The target is a Replication protein A C-terminal domain-containing protein from Nanoarchaeota, possibly just one domain of it: MHYKPILSSEIGEYTNKNVALIGKVVEILNERKYIKIKCLDSKGYFESILYEPINVDKFSSVIILGKIKEFQGNNYVYINKLIKIEDIKDEILWKKLFLMELKKRTKKKTKIEEKKEVQEEKIEFDIRDIRKDILKFIKESDKGEGVSFDEIKEYFDLDEDSLRKYIEDLLSVGEIYEVSSNKYKVI

The starting design is a 63-residue minibinder: MSKYIEVGKELLKQFKASETRIFIFEYFVKSLGVDSEEDFIKLIAFFKPNGKTREIALKILKQ

Here is the predicted structure of the unmutated complex.
């Protein structure tokens, strides 16, 4: 069984397909029959579900192997295997090798066969927009001169293009404004 | 299972790589479709980029 390496921004393109993601655990919710694990990668949040006990903590880096499923219009990762990354060098290594795989797939088509799944149980989602968390971070981190783009990028570990899109969205809806070059304040 | 997975895993075990690092190696051998000695050497260099890695890898491959 092979898992396609993807980014959280690609989840909607891989419904019912086996995928691999790397991310940082930002929230763990123990439910009655399953555990919800919210992760953050360079593109944003993704939700995942695990039906067995876990041995990871909040803020751990993990590799998640699973199948993308949909429930009530929300995509999540049904976890088959969760691998804790204890050495930062392994996280860097995955990201470097993923870039090689990404270059290769842009030059040819890759097909992933679907597998029949077990019937899923009802799952409650708390869909948290990363833009709300960015807004909160700007508000709490502002010391009077605004919060720089680089401070936000470092805190969330987002790639530049993803953060620029989120910042542009917040600017366009009037939630933040630019005080000076690449510095932002909450309105 | 290609010989590159077995050789690469043995090499990484000799360097006392963690089970996670070995998993990442095996995963990307498959994901990148490593099927040549040249591609294998390029991949293994990411995992242990020292001067002896290439020599040891080639020695094991010739067994």
């Amino acid at each position: 069984m092979h898992y396609k390496p993807i980014l959280s921004s690609e989840i909607g393109e891989y419904t019912n397909k086996n995928v691999a993601l790397i991310g940082k655990v930002v929230e763990i919710l123990n439910e009655r029959k399953y555990i919800k694990i919210k992760c953050l990668d360079s593109k944003g949040y993704f939700e995942s579900i695990l039906y067995e006990p876990i041995n990871v903590d909040k803020f751990s880096s993990v590799i998640i192997l699973g199948k993308i499923k949909e429930f009530q219009g929300n995509n999540y990762v049904y976890i088959n295997k969760l691998i804790k990354i204890e050495d930062i060098k392994d996280e860097i290594l995955w990201k470097k090798l993923f870039l090689m795989e990404l270059k290769k797939r842009t030059k040819k088509k890759t097909k992933i066969e679907e597998k029949k799944e077990v019937q899923e149980e009802k799952i409650e989602f708390d869909i948290r927009d990363i833009r709300k968390d960015i807004l909160k971070f700007i508000k709490e981190s502002d010391k009077g001169e605004g919060v720089s783009f680089d401070e936000i990028k470092e805190y969330f570990d987002l790639d530049e293009d993803s953060l620029r899109k989120y910042i542009e969205d917040l600017l366009s809806v009037g939630e933040i404004y630019e005080v000076s070059s690449n510095k932002y304040k909450v309105i | 299972m290609s010989k590159y997975i077995e050789v690469g895993k043995e090499l990484l075990k000799q360097f006392k790589a963690s089970e996670t690092r070995i998993f990442i190696f095996e995963y990307f051998v498959k994901s990148l479709g490593v099927d040549s000695e040249e591609d294998f050497i390029k991949l293994i260099a990411f995992f242990k980029p020292n001067g002896k890695t290439r020599e040891i890898a080639l020695k094991i491959l010739k067994q």

The site centers on a helical stretch of the target from Lys89 to Lys104, flanked by strand residues Ala20, Ile63, Leu65 and Ile83 and loop residues Tyr3 and Pro5. The binder meets it with its second and third helices, and every edit is to the binder. Nothing here was measured: all structures and effects on binding are a model's predictions.

Trial 1 puts phenylalanine in place of Tyr27, tryptophan in place of Phe28 and isoleucine in place of Ser31. Tyr27 lies against the target's His2, Tyr3, Pro5, Ala20 and Trp94 and hydrogen-bonds to the Tyr3 backbone. Phe28 meets the target's Trp94, Leu97 and Phe98, while Ser31 only grazes the site. The variant is a comparable predicted binder, so the start remains the running best. Phe27 gives up His2 and the hydrogen bond, while Trp28 and Ile31 both reach the target's Pro5 and Glu101. Gains and losses may cancel.

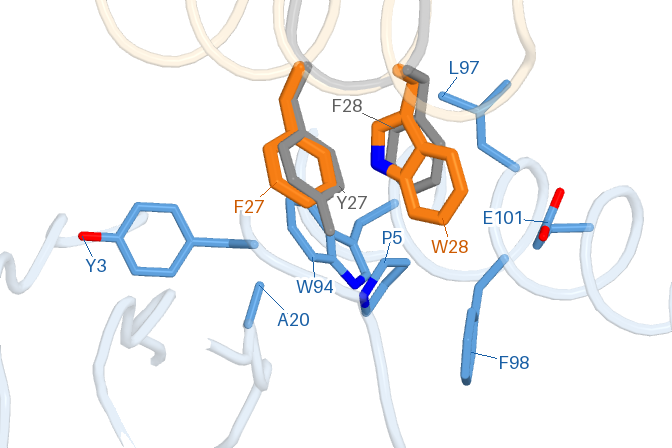
Phe27 and Trp28 near the target's Pro5, Trp94 and Phe98, with old side chains gray, new ones orange and target residues blue. Only one of the repeated predictions is pictured each time, with dashes for its possible hydrogen bonds; the text counts only contacts that most of the models share.

Trial 2 tries lysine in place of Glu19, which has no lasting hold on the target, with tryptophan again in place of Phe28. Predicted binding is essentially unchanged, and neither edit is kept. Lys19 also stays clear, and Trp28 adds the target's Pro5 and Glu101. The larger ring seems to fit without offering an advantage.

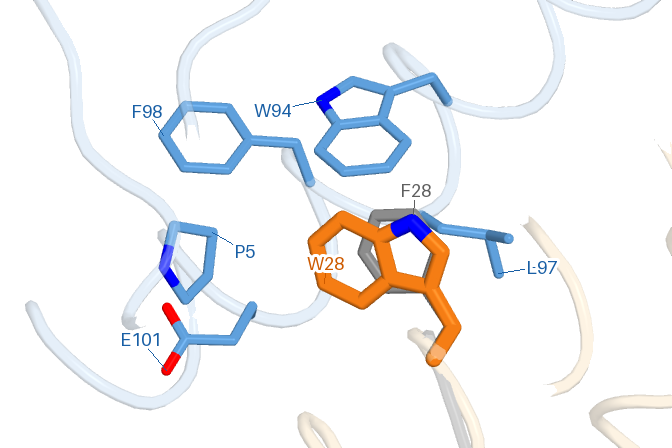
Tryptophan at 28 beside the target's Trp94, Leu97 and Phe98, with the old binder laid onto the new pose.

Trial 3 combines lysine in place of Glu19, phenylalanine in place of Tyr27 and isoleucine in place of Phe46, which rests on the target's Lys96, Leu97 and Met100. This is a better predicted binder, and all three edits enter the running best. Phe27 keeps the target's Tyr3, Pro5, Ala20 and Trp94, and Ile46 keeps Lys96 and Met100. The binder's Phe28 and Ser31 now meet the target's Pro5, perhaps reflecting a snugger fit. Only Ile46 is new to these trials, but it may depend on the other edits.

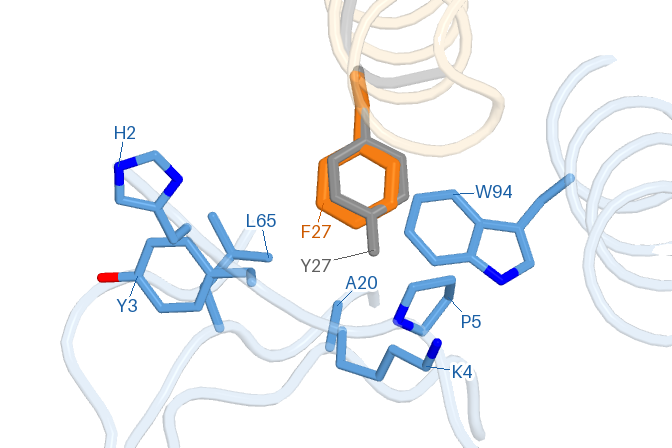
Phenylalanine at 27 among the target's Tyr3, Pro5, Ala20 and Trp94.

Trial 4 introduces proline in place of Ser18, arginine in place of Phe27 and tryptophan in place of Phe47. Ser18 brushes the target's Asp90, Phe27 fills the patch by Pro5 and Trp94, and Phe47 covers Leu93 and Leu97. The result is a much poorer predicted binder, with no reliable placement on the target. Burying arginine's charge among nonpolar groups is a plausible cost, though proline's rigidity or tryptophan's bulk could also matter.

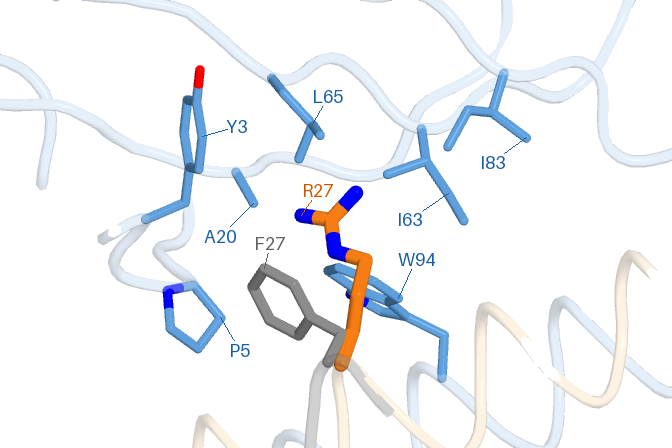
Arginine at 27 near the target's Tyr3, Pro5 and Trp94, laid onto the earlier design's pose.

In trial 5, tryptophan goes in place of Phe27 and methionine in place of Phe47, again changing the rings beside the target's Trp94 and Leu93. A much poorer predicted binder results, and its position is uncertain. Both replacements are hydrophobic, so shape may be the problem: tryptophan could be too broad, or methionine too flexible.

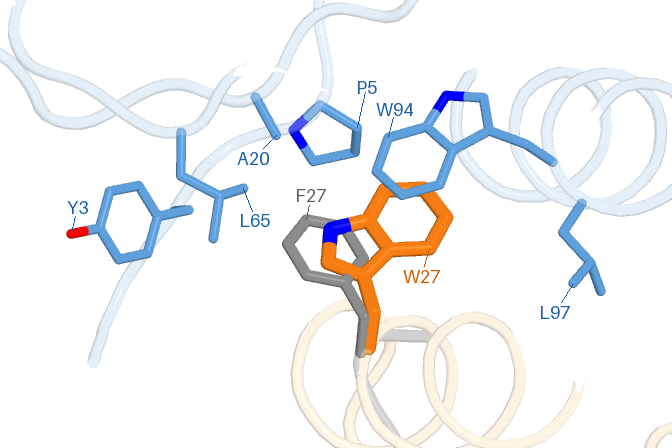
Tryptophan at 27 near the target's Pro5, Ala20 and Trp94, laid onto the earlier design's pose.

Trial 6 places alanine at Ile24 and tyrosine at Phe28. Ile24 nestles against the target's Ile63, Asp90 and Trp94, and Phe28 against Pro5, Trp94, Leu97 and Phe98. The pair makes a far poorer predicted binder that the model cannot dock convincingly. Alanine probably leaves a hollow, and tyrosine brings a hydroxyl into greasy surroundings.

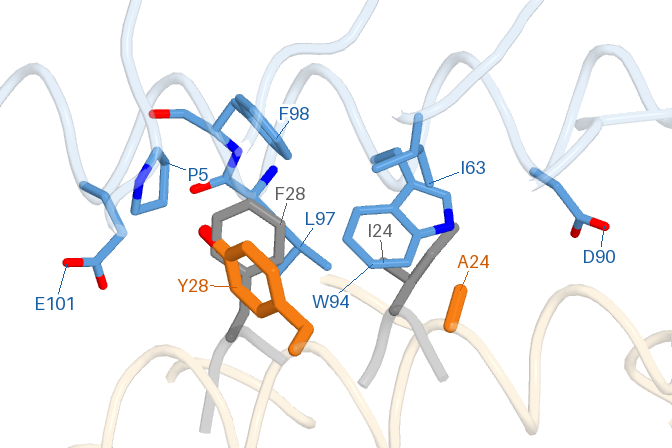
Ala24 and Tyr28 with the target's Ile63, Trp94, Leu97 and Phe98.

Trial 7 has tyrosine in place of Phe27, methionine in place of Phe28 and valine in place of Ile46. The two rings share the target's Pro5 and Trp94, while Ile46 touches Lys96 and Met100. This variant is a much poorer predicted binder, lacking any dependable arrangement. Since the start accommodates Tyr27, suspicion falls more on the lost ring at 28 or the shorter side chain at 46.

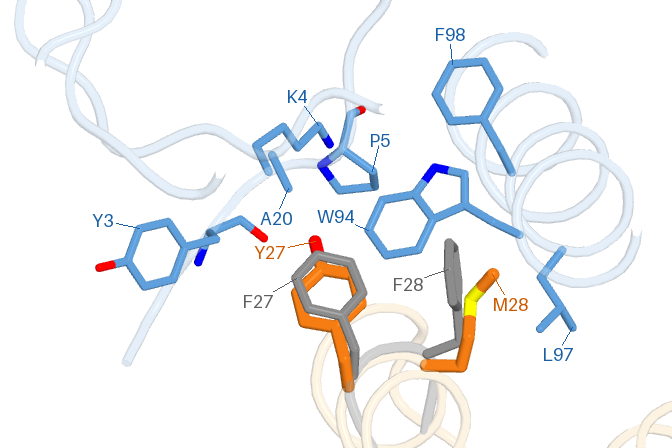
Tyr27 and Met28 near the target's Pro5, Trp94 and Phe98, laid onto the earlier design's pose.

Trial 8 uses valine in place of Ser18, tryptophan in place of Phe23 and threonine in place of Leu32. Ser18 skims the target's Asp90, and Phe23 covers Ile63, Leu65 and Ile83. Leu32 lies along the target's Met100 and Glu101, its backbone hydrogen-bonded to Lys104. The design is a far poorer predicted binder, and no trustworthy complex emerges. Tryptophan may crowd the strands, while threonine offers less nonpolar surface and suits a helix less well.

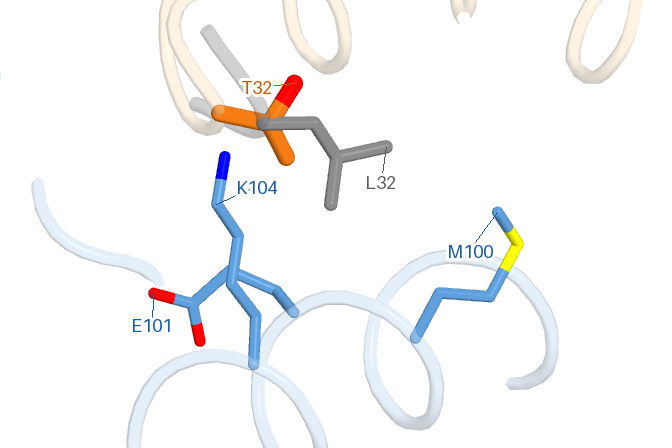
Threonine at 32 near the target's Met100, Glu101 and Lys104, laid onto the earlier design's pose.

Trial 9 makes a single edit, glutamate in place of Leu32, the neighbor of the target's Met100 and Glu101. It yields a poorer predicted binder. Glu32 forms a salt bridge with the target's Lys104, but loses the Met100 contact and sits close to the negative Glu101. Repulsion and lost packing probably outweigh the new ion pair.

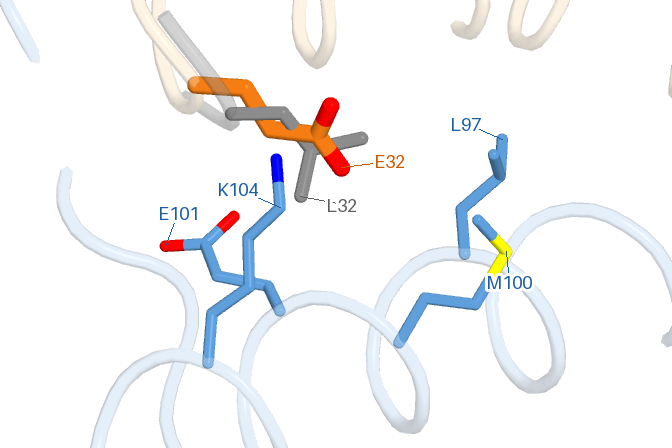
Glutamate at 32 with the target's Met100, Glu101 and Lys104.

Trial 10 sets lysine in place of Ser18 and glutamate in place of Thr20. Ser18 lightly touches the target's Asp90, and Thr20 rests against it. Together they give a much poorer predicted binder, whose location on the target is unresolved. Glutamate beside Asp90 would bring negative charges together, although the lysine may contribute too.

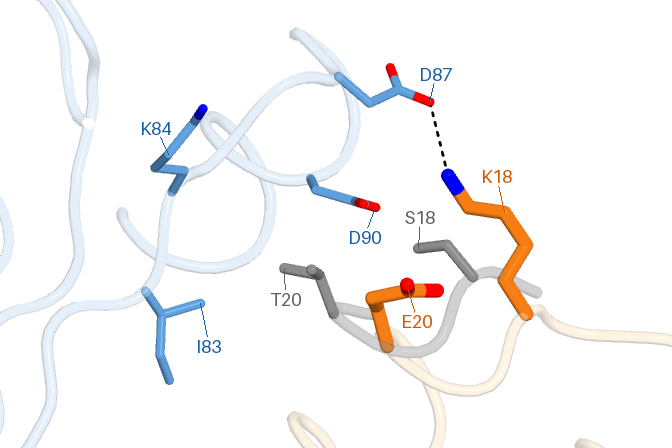
Lys18 and Glu20 near the target's Lys84, Asp87 and Asp90.

In trial 11, methionine stands in place of Phe27 and tyrosine in place of Phe28, the rings around the target's Pro5 and Trp94. The variant is a poorer predicted binder. Met27 loses the target's Tyr3 and Ala20, whereas Tyr28 keeps the old contacts and adds a hydrogen bond to Trp94. Thinner packing at 27 is a likely cost. Because Tyr28 docks here, the alanine looks the more suspect edit in trial 6.

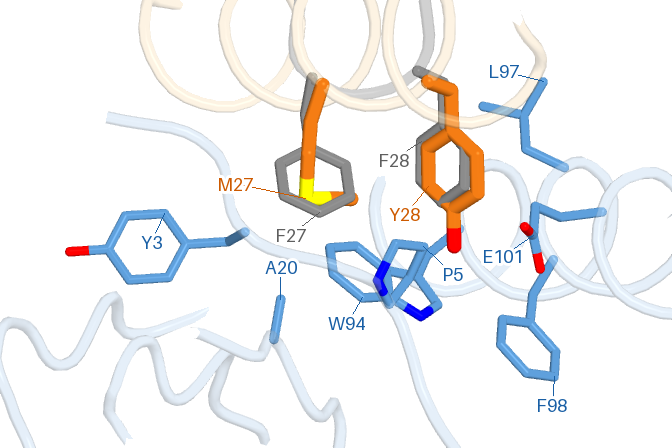
Met27 and Tyr28 among the target's Tyr3, Pro5, Ala20 and Trp94.

Trial 12 brings arginine in place of Thr20, next to the target's Asp90, and phenylalanine in place of Ser31, which touches Pro5. This too is a poorer predicted binder. Arg20 forms a salt bridge with the target's Asp90, and Phe31 reaches Tyr3, Leu65 and Lys81. However, the binder moves, and its Arg21 loses salt bridges to the target's Asp87 and Asp90. The new contacts seem to come at the expense of established ones.

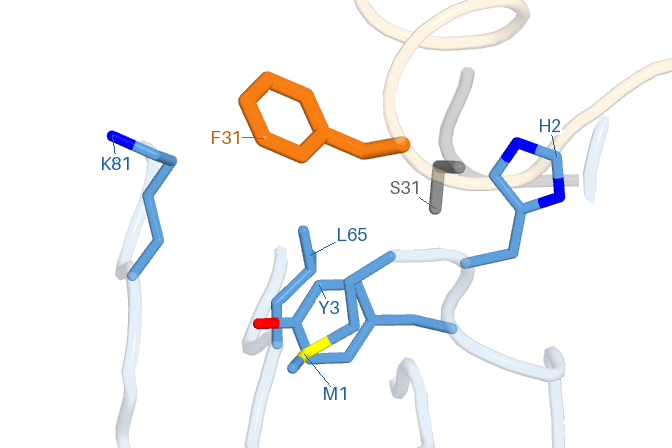
Phenylalanine at 31 near the target's Tyr3, Leu65 and Lys81, with the old binder laid onto the new pose.

Trial 13 pairs lysine in place of Glu10, away from the interface, with valine in place of Phe47, which covers the target's Leu93 and Leu97. Out comes a better predicted binder, and both edits join the running best. Lys10 stays off the target. Val47 keeps the target's Leu93, while the binder's Leu43 takes up Leu97. The binder's Ser18 and Arg21 gain hydrogen bonds to the target's Asp90 and Lys89 backbone, respectively. A smaller side chain may let the helices settle, but the lysine's share is unknown.

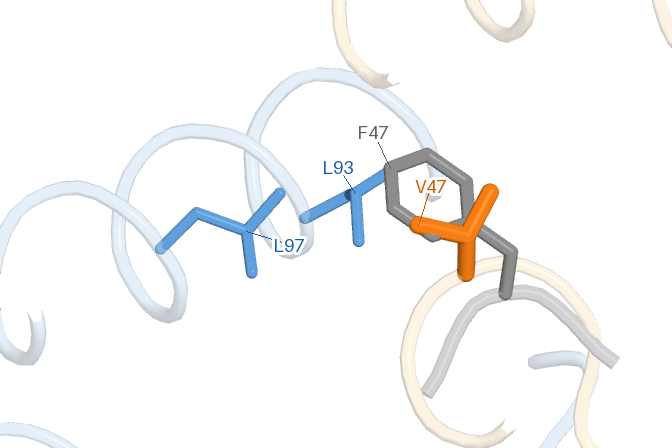
Valine at 47 with the target's Leu93 and Leu97, the old binder laid onto the new pose.

Trial 14 puts histidine in place of Arg21 and tyrosine in place of Phe27. Arg21 bonds to the target's Lys89 backbone, pairs with Asp90 and Asp157 and leans on Leu93, while Phe27 occupies its patch by Trp94. The edits make a poorer predicted binder. Tyr27 regains its hydrogen bond to the target's Tyr3 but loses Ala20. His21 hydrogen-bonds to the target's Asp90 without forming salt bridges, so arginine's charge and reach are probably missed.

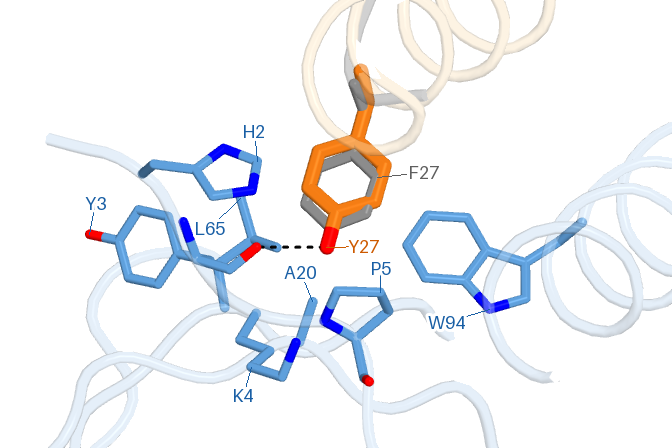
Tyrosine at 27 with the target's His2, Tyr3, Pro5 and Trp94.

Trial 15 tries leucine in place of Ile24, methionine in place of Phe27 and valine in place of Gly33. Ile24 touches the target's Ile63, Asp90, Leu93 and Trp94, Phe27 spans Tyr3, Pro5, Ala20 and Trp94, and Gly33 grazes Lys104. The outcome is a much poorer predicted binder. Leu24 loses the target's Ile63 and Asp90, Met27 loses Tyr3 and Pro5, and Val33 makes no stable contact. The center probably fits less well, and valine may strain a loop suited to glycine.

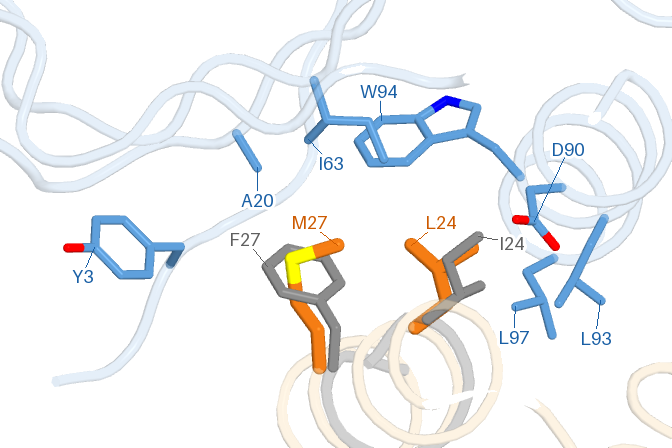
Leu24 and Met27 near the target's Ala20, Ile63, Leu93 and Trp94.

Trial 16 introduces tryptophan in place of Thr20, histidine in place of Ile24 and tryptophan in place of Lys30. Thr20 adjoins the target's Asp90, Ile24 sits between Ile63 and Trp94, and Lys30 just reaches His2. It is a far poorer predicted binder, with no credible docking. A polar ring at 24 could disrupt the hydrophobic center, and either tryptophan could add crowding.

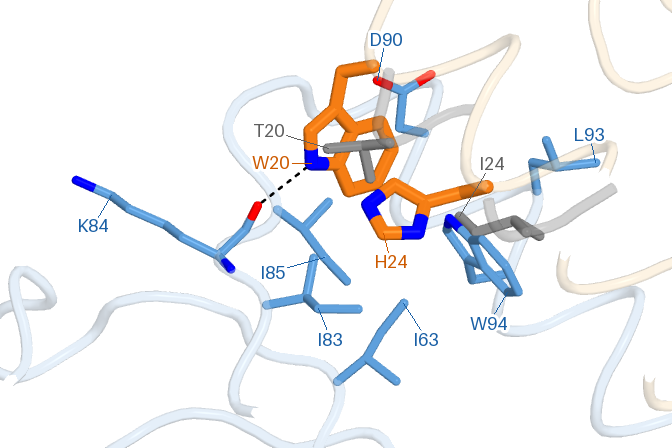
Trp20 and His24 near the target's Ile63, Asp90 and Trp94.

Trial 17 has only tyrosine in place of Ile60, a fourth-helix residue that does not engage the target. The change gives a better predicted binder and becomes part of the running best. Tyr60 also stays off the target, though the binder's Ser31 regains a contact with the target's Pro5 lost in trial 13. The contacts do not readily explain the gain, which may arise within the binder's own fold.

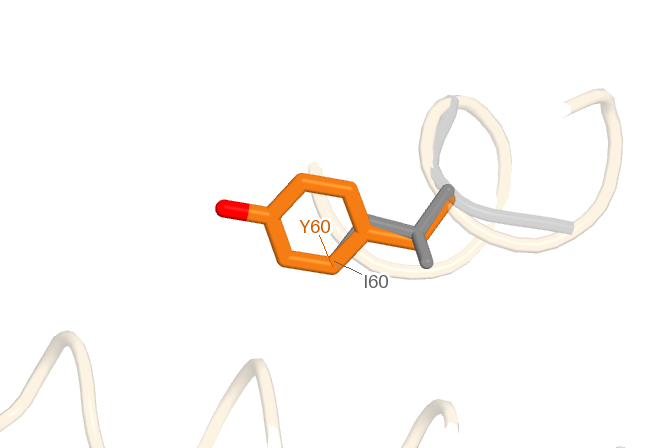
Tyrosine at 60, with the old binder laid onto the new pose and no target residue close enough to draw.

Trial 18 combines glycine in place of Lys16, a loop residue clear of the target, with tryptophan in place of Phe28, which meets the target's Pro5, Trp94, Leu97 and Phe98. This is a poorer predicted binder. Trp28 adds the target's Glu101, but the hydrogen bonds from the binder's Ser18 and Arg21 disappear. As Trp28 appeared tolerated earlier, glycine may be loosening the nearby loop, though the edits are not separated.

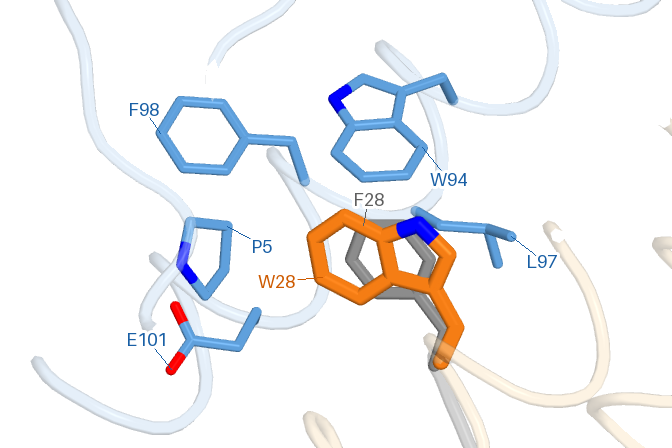
Tryptophan at 28 with the target's Pro5, Trp94, Leu97, Phe98 and Glu101.

The overall best is the design from trial 17, a far better predicted binder than the start, with a confidently modelled interface. It carries Lys10, Lys19, Phe27, Ile46, Val47 and Tyr60: MSKYIEVGKKLLKQFKASKTRIFIFEFFVKSLGVDSEEDFIKLIAIVKPNGKTREIALKYLKQ

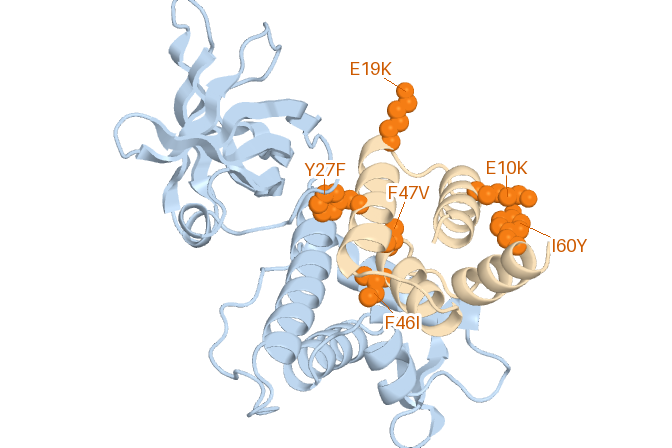
The final complex, with the target pale blue, the binder pale orange and side chains that differ from the start as orange spheres.

For this target, the predictions favor a well-fitted hydrophobic face on the binder's second helix. Ile24, Phe27 and Phe28 surround the target's Trp94, Phe23 covers its Leu65 and Ile83, and Leu32 lies along its Met100. Position 24 appears to want isoleucine's shape and 27 a six-membered ring, while tryptophan at 28 brings no evident benefit. On the third helix, the aliphatic Leu43, Ile46 and Val47 suffice for the target's Leu93, Lys96, Leu97 and Met100. Around the target's Asp90, the favored binder residues are small and polar at 18 and 20, with arginine at 21. Tyrosine at 60 is favored away from the interface.

The predictions argue against glutamate at 32 and, less certainly because those edits came in groups, against an acid at 20, charge or methionine at 27, small or polar residues at 24, and large rings at 20, 23 or 31. A new salt bridge or hydrogen bond seems a poor trade when it costs the hydrophobic fit.